Nanobody substitutions against a Fusobacterium PucR domain protein

The target is the PucR C-terminal helix-turn-helix domain-containing protein from Fusobacterium.

Target sequence: MDLELLFLNLKKNAIENFKNKVLENISEKDFEEFSNILSVYEEENGSVIHAAEKLFMHKNTLQYKLNKIKRLSGYDPRNLKDFTILSLAFKLKNLE

Starting nanobody, numbered sequentially along its chain: EVQLVESGGGLVQAGGSLRLSCVASGIISSLAYLAWYRQPPGNERDWVATIRIRGTTYADSVKGRFTVSRDNAKNTLYLQMNSLEPEDTATYYCWDQKRVIWGQGTLVTVSS

Computed backbone of the complex, before any changes:
Amino acid sequence: MDLELLFLNLKKNAIENFKNKVLENISEKDFEEFSNILSVYEEENGSVIHAAEKLFMHKNTLQYKLNKIKRLSGYDPRNLKDFTILSLAFKLKNLE
Amino acid sequence: EVQLVESGGGLVQAGGSLRLSCVASGIISSLAYLAWYRQPPGNERDWVATIRIRGTTYADSVKGRFTVSRDNAKNTLYLQMNSLEPEDTATYYCWDQKRVIWGQGTLVTVSS
């Protein structure tokens, strides 16, 4: 589904509240890094090994960064339901 | 098929300037999220700057010294680096987040 179609009927303040719930403790630097991590993790179908190779980092470093996303956002990227929430929040901020 | 090719790296003295280029081969439709990363010797790749639809964001360590620009006619992303310091020594990579591809890198060495 195109995210633009999803947003046709959403209230602006509900969108902002959702984004803030997920992203409020994430700095701009971390947002840029986490955005790239989440994109590659999705592209590699949740494979930490393959995503780490694509990101040119050790798998242990990627696991640490995934744990950091969980700690700062409250959502674990390795859990499918939580990843969906993270992905949506990050995509919404990227549209700004 | 899209490839990213960086160029413009080299040896420069502290306080100097360099301009890096990242040329995208193939068809680049607009609005790709392009970024610069750098990898200092023996370290992980660090984010430097990202150009997005609504503007450019920079890492705190490079704000005010580095500027990203784009020439869409040439399919080229630029990184202007001013006031270079030895800690800026790294291999600099172009990154396309949407296509999930890296360039080959260009080495920048800043001597004191």

Every structure and binding outcome here is a computational prediction, and none comes from an assay.

1. Problem: What does Thr50Arg, in the binder's CDR2, do to the starting design? Solution: The variant is inferior by the score. Neither it nor the starting design can be placed reliably on the target, so no contact explains the difference. The starting design remains the incumbent.

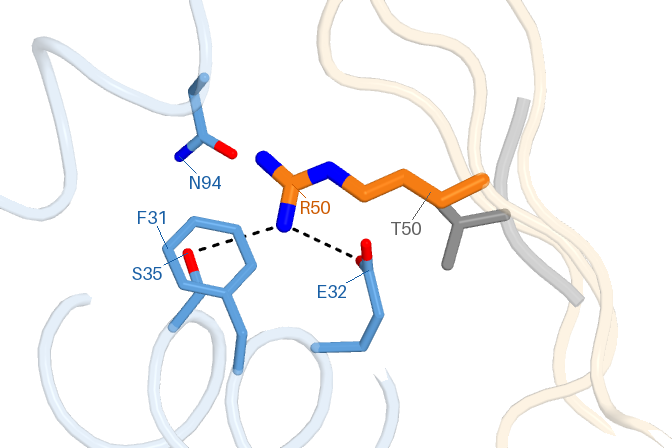
Thr50Arg, with the old side chain in gray, the new one in orange, and target Phe31, Glu32, Ser35 and Asn94 in blue. The close-ups each come from a single predicted structure, whose polar contacts are dashed; the description keeps to bonds found in a majority of the models.

2. Problem: How does Gln97Asn, in CDR3, compare? Solution: It is far superior by the score and becomes the incumbent. A design with no dependable placement now has one, in which Asn97 hydrogen-bonds to Ser39 on a target helix. Asparagine keeps the amide but is one methylene shorter, which may put that group at a suitable distance from the serine hydroxyl.

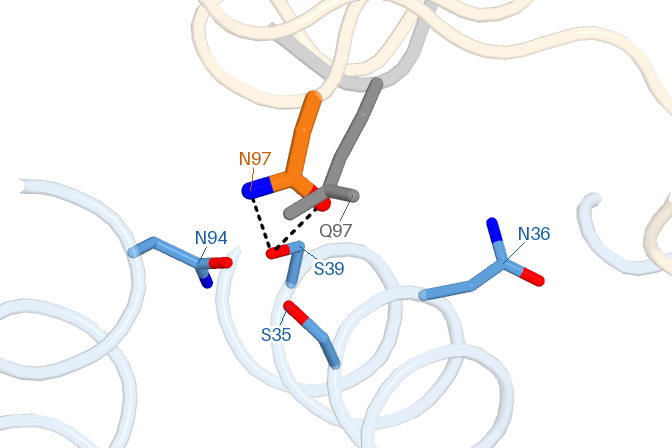
Gln97Asn beside target Ser35, Asn36, Ser39 and Asn94.

3. Problem: What follows from Ser29Asn, in CDR1? Solution: The score is essentially unchanged, and the incumbent stays. Neither side chain keeps a consistent contact with the target, which probably explains the indifference. Elsewhere, binder Asp46 comes near the similarly charged target Glu33, at no evident net cost.

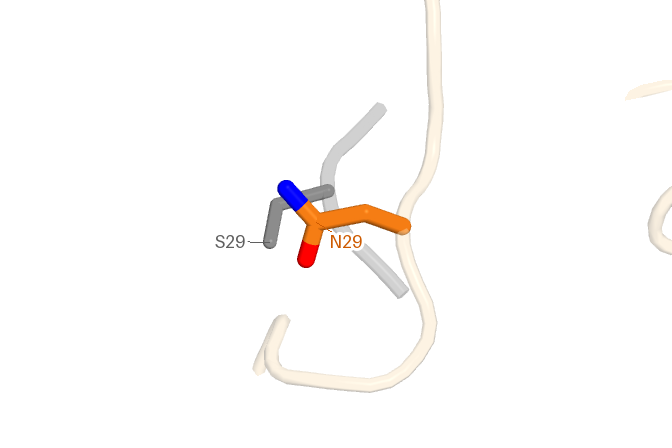
Ser29Asn, with no target residue near enough to draw.

4. Problem: How does Tyr33Ala + Ile53Arg, spanning CDR1 and CDR2, fare? Solution: The pair is superior by the score, and both substitutions carry forward. Binder Tyr33 hydrogen-bonds to target Ser35 and Asn94 and rests against the latter, whereas Ala33 only grazes Asn94. Binder Ile53 brushes target Leu95, and Arg53 also reaches Glu96. Removing a bulky ring or adding positive charge near a glutamate may help, but the contacts do not clearly explain the gain, and neither substitution is tested alone.

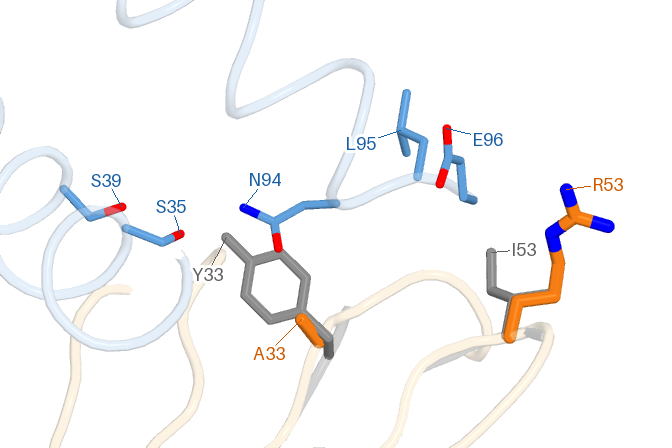
Tyr33Ala + Ile53Arg with target Ser35, Ser39, Asn94, Leu95 and Glu96.

5. Problem: What comes of the aromatic exchanges Tyr58Phe + Trp95Tyr, in CDR2 and CDR3? Solution: This variant is far inferior by the score. Binder position 58 merely trades a faint contact with target Glu28 for one with Lys29. Trp95 lies against target Asn36 and Val40, but the smaller Tyr95 reaches only Asn36, so lost hydrophobic cover is a plausible cause. Binder Thr50 and Thr57 also lose hydrogen bonds to target Glu32, and new ones from binder Tyr37 and Glu44 do not compensate.

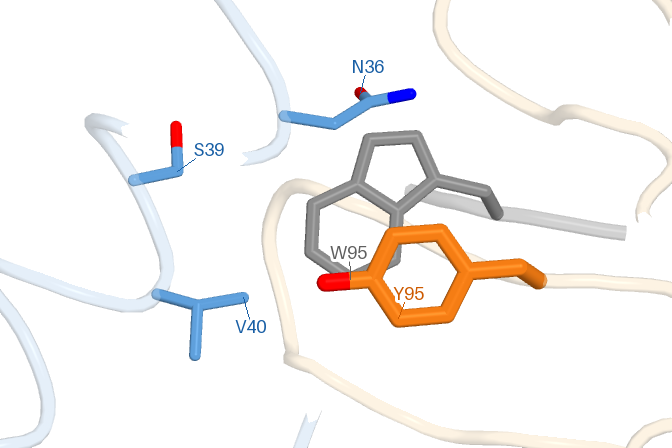
Trp95Tyr next to target Asn36, Ser39 and Val40.

6. Problem: Where does Ala32Lys + Tyr58Asp, in CDR1 and CDR2, stand? Solution: Superior by the score, it becomes the incumbent. Binder position 32 has no lasting contact before or after, and position 58 shifts from skimming target Glu28 to skimming Lys29, whose charge suits an aspartate. In the binder's framework, Tyr37 gains a hydrogen bond to target Asn36, Glu44 one to the backbone of target His58, and Arg45 a backbone-to-backbone bond with target Phe56. Binder Thr50 and Thr57 lose their bonds to target Glu32. Variant 5 shares much of this shift but not the Arg45 bond, which may therefore matter; neither substitution can claim the credit alone.

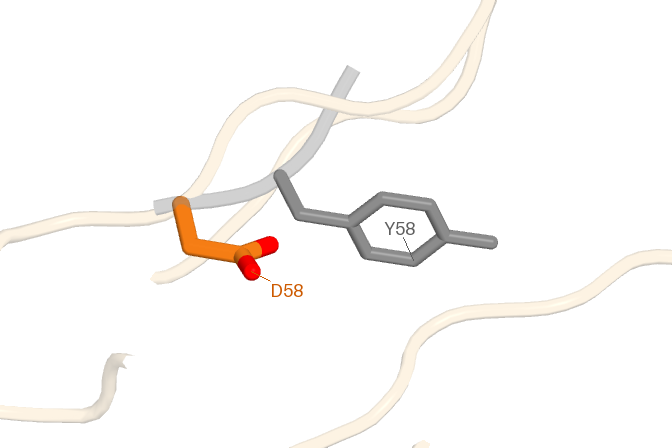
Tyr58Asp, with no target residue within drawing range.

7. Problem: What happens with Arg52Leu + Thr57Val, both in CDR2? Solution: By the score, the result is far inferior. In the incumbent, Arg52 forms a salt bridge with target Glu32, lies against Phe31 and Glu32, and hydrogen-bonds to Asn94, while binder Thr57 rests on target Glu28, Lys29 and Glu32. The variant has no reliable placement, plausibly because two nonpolar side chains offer little to this charged patch.

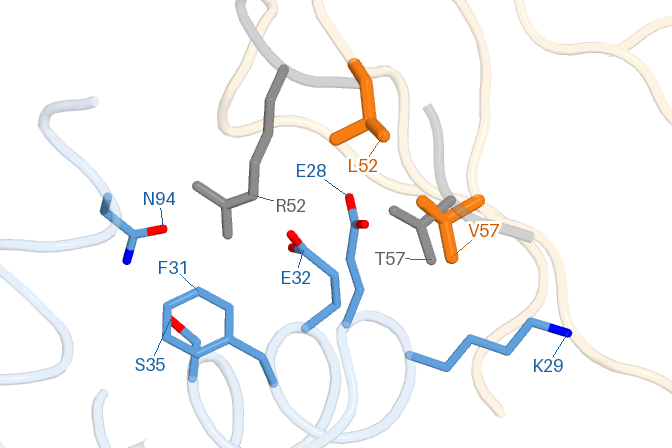
Arg52Leu + Thr57Val among target Glu28, Lys29, Phe31, Glu32, Ser35 and Asn94.

8. Problem: How does the design respond to Thr50Pro in CDR2? Solution: It is inferior by a wide margin in the score. Thr50 sits against target Glu32, and with proline there is no trustworthy model of the complex. Proline removes a backbone hydrogen-bond donor and restricts the chain, so it may distort the start of the loop.

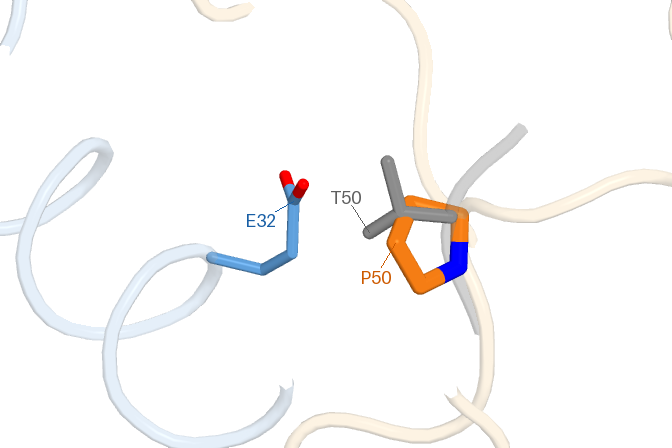
Thr50Pro beside target Glu32.

9. Problem: What is the effect of Arg54Glu + Asp58Asn, within CDR2? Solution: The pair is far inferior by the score. Binder Arg54 forms salt bridges with target Glu28 and Glu32 and, despite their like charges, lies against target Lys93 and bonds to its backbone. Glu54 holds no stable contact, while Asn58 grazes target Lys29 as Asp58 does. Repulsion between Glu54 and the target's glutamates is a reasonable inference, although the substitutions are not separated.

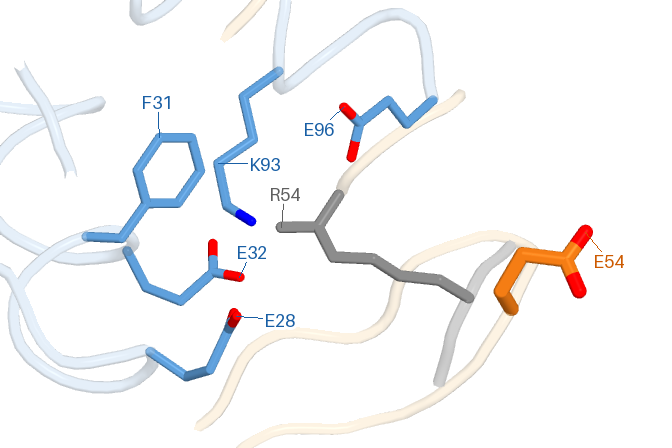
Arg54Glu with target Glu28, Phe31, Glu32, Lys93 and Glu96.

10. Problem: What does Arg54His do at the same CDR2 position? Solution: It is about level by the score, and the incumbent is retained. His54 gives up the arginine's salt bridges and settles against target Glu96, while binder Arg52 loses its packing against target Glu32. Those bridges thus appear replaceable, and their loss alone is unlikely to explain variant 9.

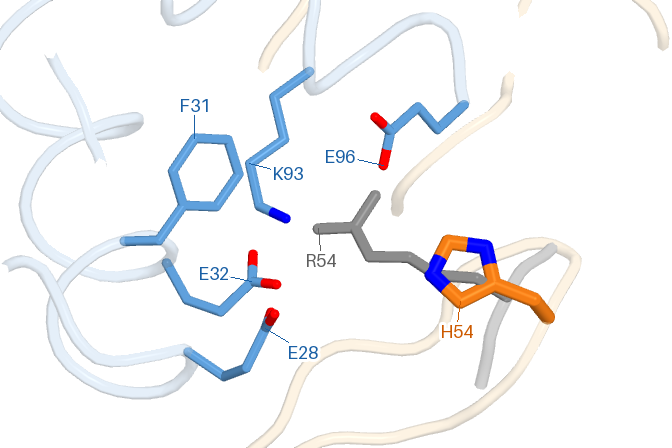
Arg54His with target Glu28, Phe31, Glu32, Lys93 and Glu96.

11. Problem: What results when Asp58Glu + Val100Ile adds a carbon in both CDR2 and CDR3? Solution: The variant proves inferior by the score. Glu58 loses the light touch on target Lys29. Like Val100, Ile100 lies against target Ser39, Val40 and Glu43, but it exchanges a backbone hydrogen bond to target Lys54 for packing. Binder Tyr37 and Trp47 also lose packing against target Asn36 and Glu33, respectively. These losses may outweigh gains such as a hydrogen bond from binder Trp95 to target Asn36.

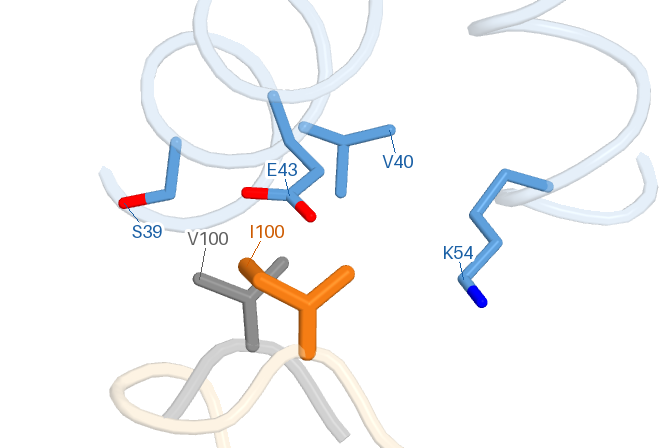
Val100Ile near target Ser39, Val40, Glu43 and Lys54.

12. Problem: How does Lys32Tyr + Thr50Lys, in CDR1 and CDR2, compare with the incumbent? Solution: It is far inferior by the score. Binder position 32 still has no persistent contact. Lys50 keeps the threonine's packing against target Glu32 and adds a salt bridge, but binder Arg54 loses both its bridges and Trp47 leaves target Glu33. Since variant 10 tolerates losing those bridges, crowding by the long lysine is a possible explanation, though Tyr32 may contribute.

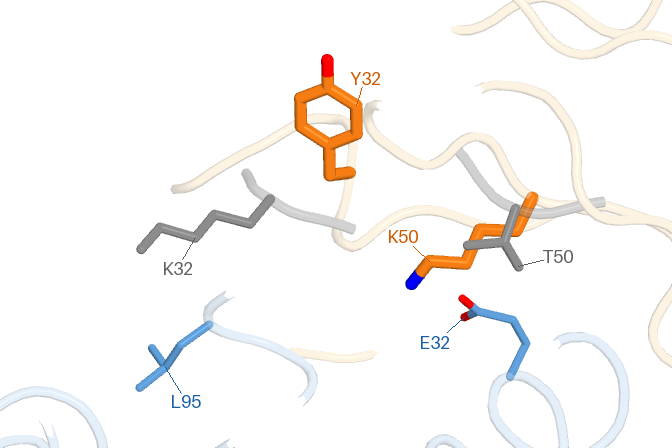
Lys32Tyr + Thr50Lys with target Glu32 and Leu95.

13. Problem: What follows from Arg52Tyr + Arg53His, at neighbouring CDR2 positions? Solution: The score places this variant far below the incumbent. It cannot be positioned on the target with confidence. Arg53 only brushes target Glu96, whereas Arg52 engages target Phe31, Glu32 and Asn94, so losing Arg52 is the likelier cause. That agrees with variant 7, although neither variant changes Arg52 alone.

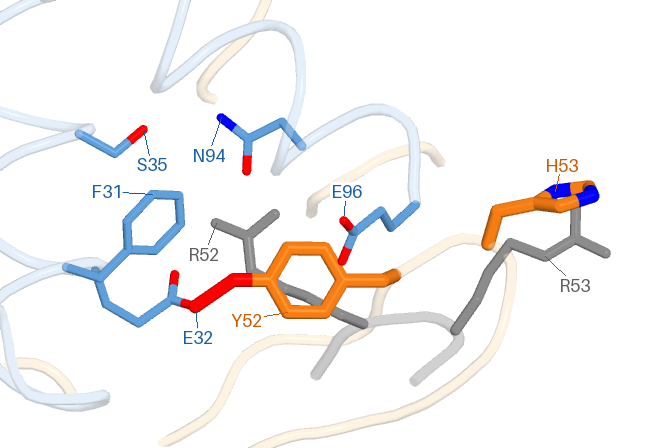
Arg52Tyr + Arg53His beside target Phe31, Glu32, Ser35, Asn94 and Glu96.

14. Problem: Where does Asp58Glu + Trp95Leu, in CDR2 and CDR3, leave the design? Solution: It comes out far inferior by the score, without a dependable binding geometry. Leucine probably cannot replace the broad indole that covers target Asn36 and Val40. Asp58Glu, which alters a marginal contact with target Lys29, also appears in the milder setback of variant 11 and may share the blame.

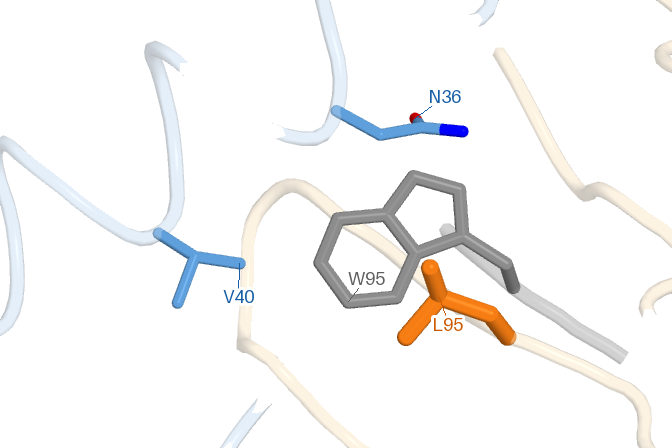
Trp95Leu next to target Asn36 and Val40.

15. Problem: How does Asp58Tyr + Asn97His, in CDR2 and CDR3, fare? Solution: By the score, it is far inferior. His97 preserves the asparagine's packing against target Ser35 and hydrogen bond to Ser39, while Tyr58 loses the faint contact with target Lys29. Binder Thr50 regains its bond to target Glu32, but the three framework hydrogen bonds acquired in variant 6 disappear. This suggests a cost in how the whole binder sits.

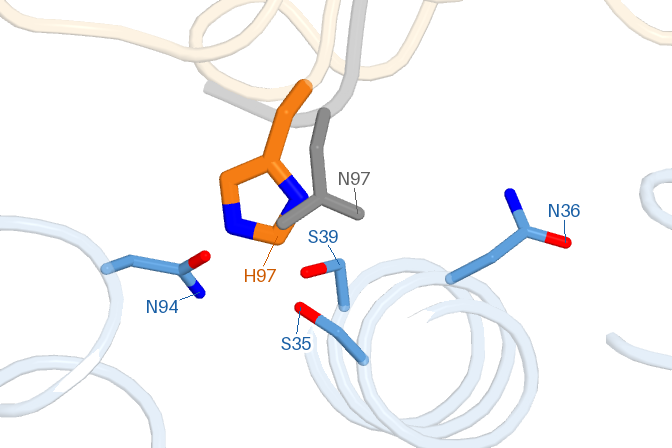
Asn97His with target Ser35, Asn36, Ser39 and Asn94.

16. Problem: What does Asp58Trp + Asn97His do at those positions? Solution: This pair is also far inferior by the score. Trp58 finds no steady partner, and His97 adds a hydrogen bond to target Asn94. Binder Tyr37 and Arg45 again lose their bonds to target Asn36 and Phe56, and binder Trp47 comes off target Glu33. An extra local bond apparently does not offset the framework's losses.

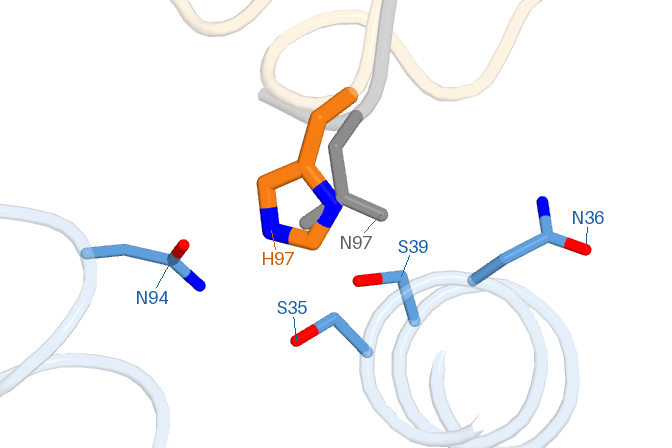
Asn97His shown among target Ser35, Asn36, Ser39 and Asn94.

17. Problem: What comes of Arg54Phe + Asp58Tyr, both in CDR2? Solution: The variant is inferior by a large margin in the score. Phe54 trades the arginine's contacts for packing against target Glu96, and Tyr58 skims target Glu28 instead of Lys29. The same three framework bonds vanish as in variant 15. Because His54 makes a similar trade without penalty, suspicion falls on the loss of Asp58, though Phe54 is not cleared.

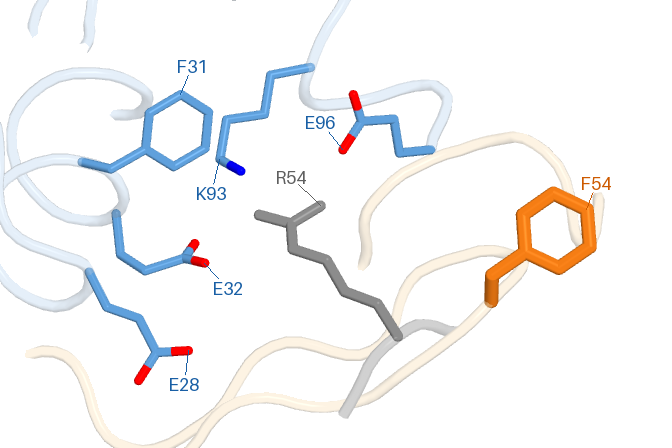
Arg54Phe with target Glu28, Phe31, Glu32, Lys93 and Glu96.

18. Problem: What is the effect of Lys32Arg + Thr50Ile, in CDR1 and CDR2? Solution: It is far inferior by the score. Neither side chain at binder position 32 holds a contact, and Ile50 rests against target Glu32 as threonine does. However, binder Trp47 loses its packing on that glutamate, Tyr37 its packing on target Asn36, and Arg52 its bond to target Asn94. The larger, nonpolar isoleucine may unsettle its neighbours, but it is not tested alone.

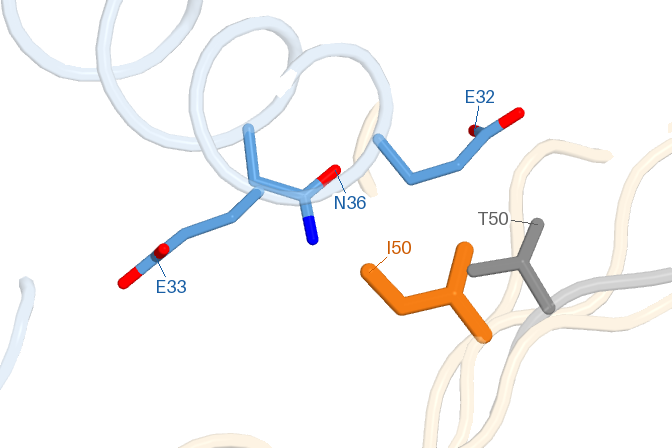
Thr50Ile near target Glu32, Glu33 and Asn36.

The best design overall is variant 6, which carries Ala32Lys + Tyr33Ala + Ile53Arg + Tyr58Asp + Gln97Asn. It is far superior to the start by the score, and its interface is predicted with confidence.

Final sequence: EVQLVESGGGLVQAGGSLRLSCVASGIISSLKALAWYRQPPGNERDWVATIRRRGTTDADSVKGRFTVSRDNAKNTLYLQMNSLEPEDTATYYCWDNKRVIWGQGTLVTVSS

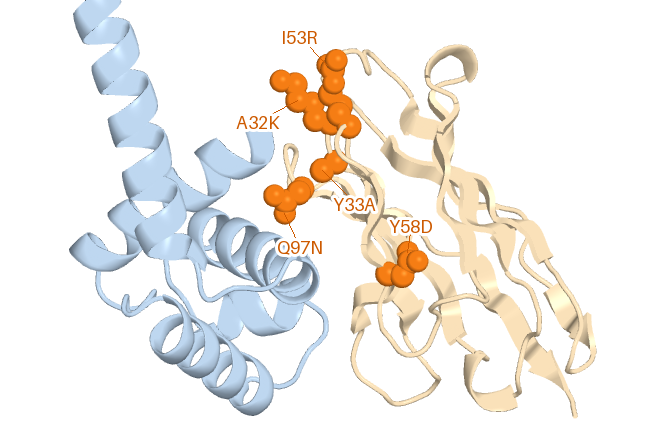
The whole final complex, with the target in pale blue, the binder in pale orange, and side chains that differ from the start as orange spheres.

The predictions favor a binder that meets the helical surface around target Glu32 with Arg52 and the small, polar Thr50, flanked by binder Trp47 and Thr57. Binder position 54 accepts arginine or histidine. In CDR3, they favor the short amide of Asn97 at target Ser39, the broad ring of Trp95 over target Asn36 and Val40, and Val100 alongside. They also favor aspartate at binder position 58, which hardly touches the target but accompanies framework bonds from binder Tyr37 to target Asn36 and from binder Glu44 and Arg45 to the target's Phe56 to His58 loop.

The predictions argue against proline or larger side chains at binder position 50, glutamine at 97, an acid at 54, and replacement of Arg52, Asp58 or Trp95, although much of this evidence comes from paired substitutions. An added salt bridge or hydrogen bond is no assurance of stronger predicted binding when the surrounding contacts are disturbed.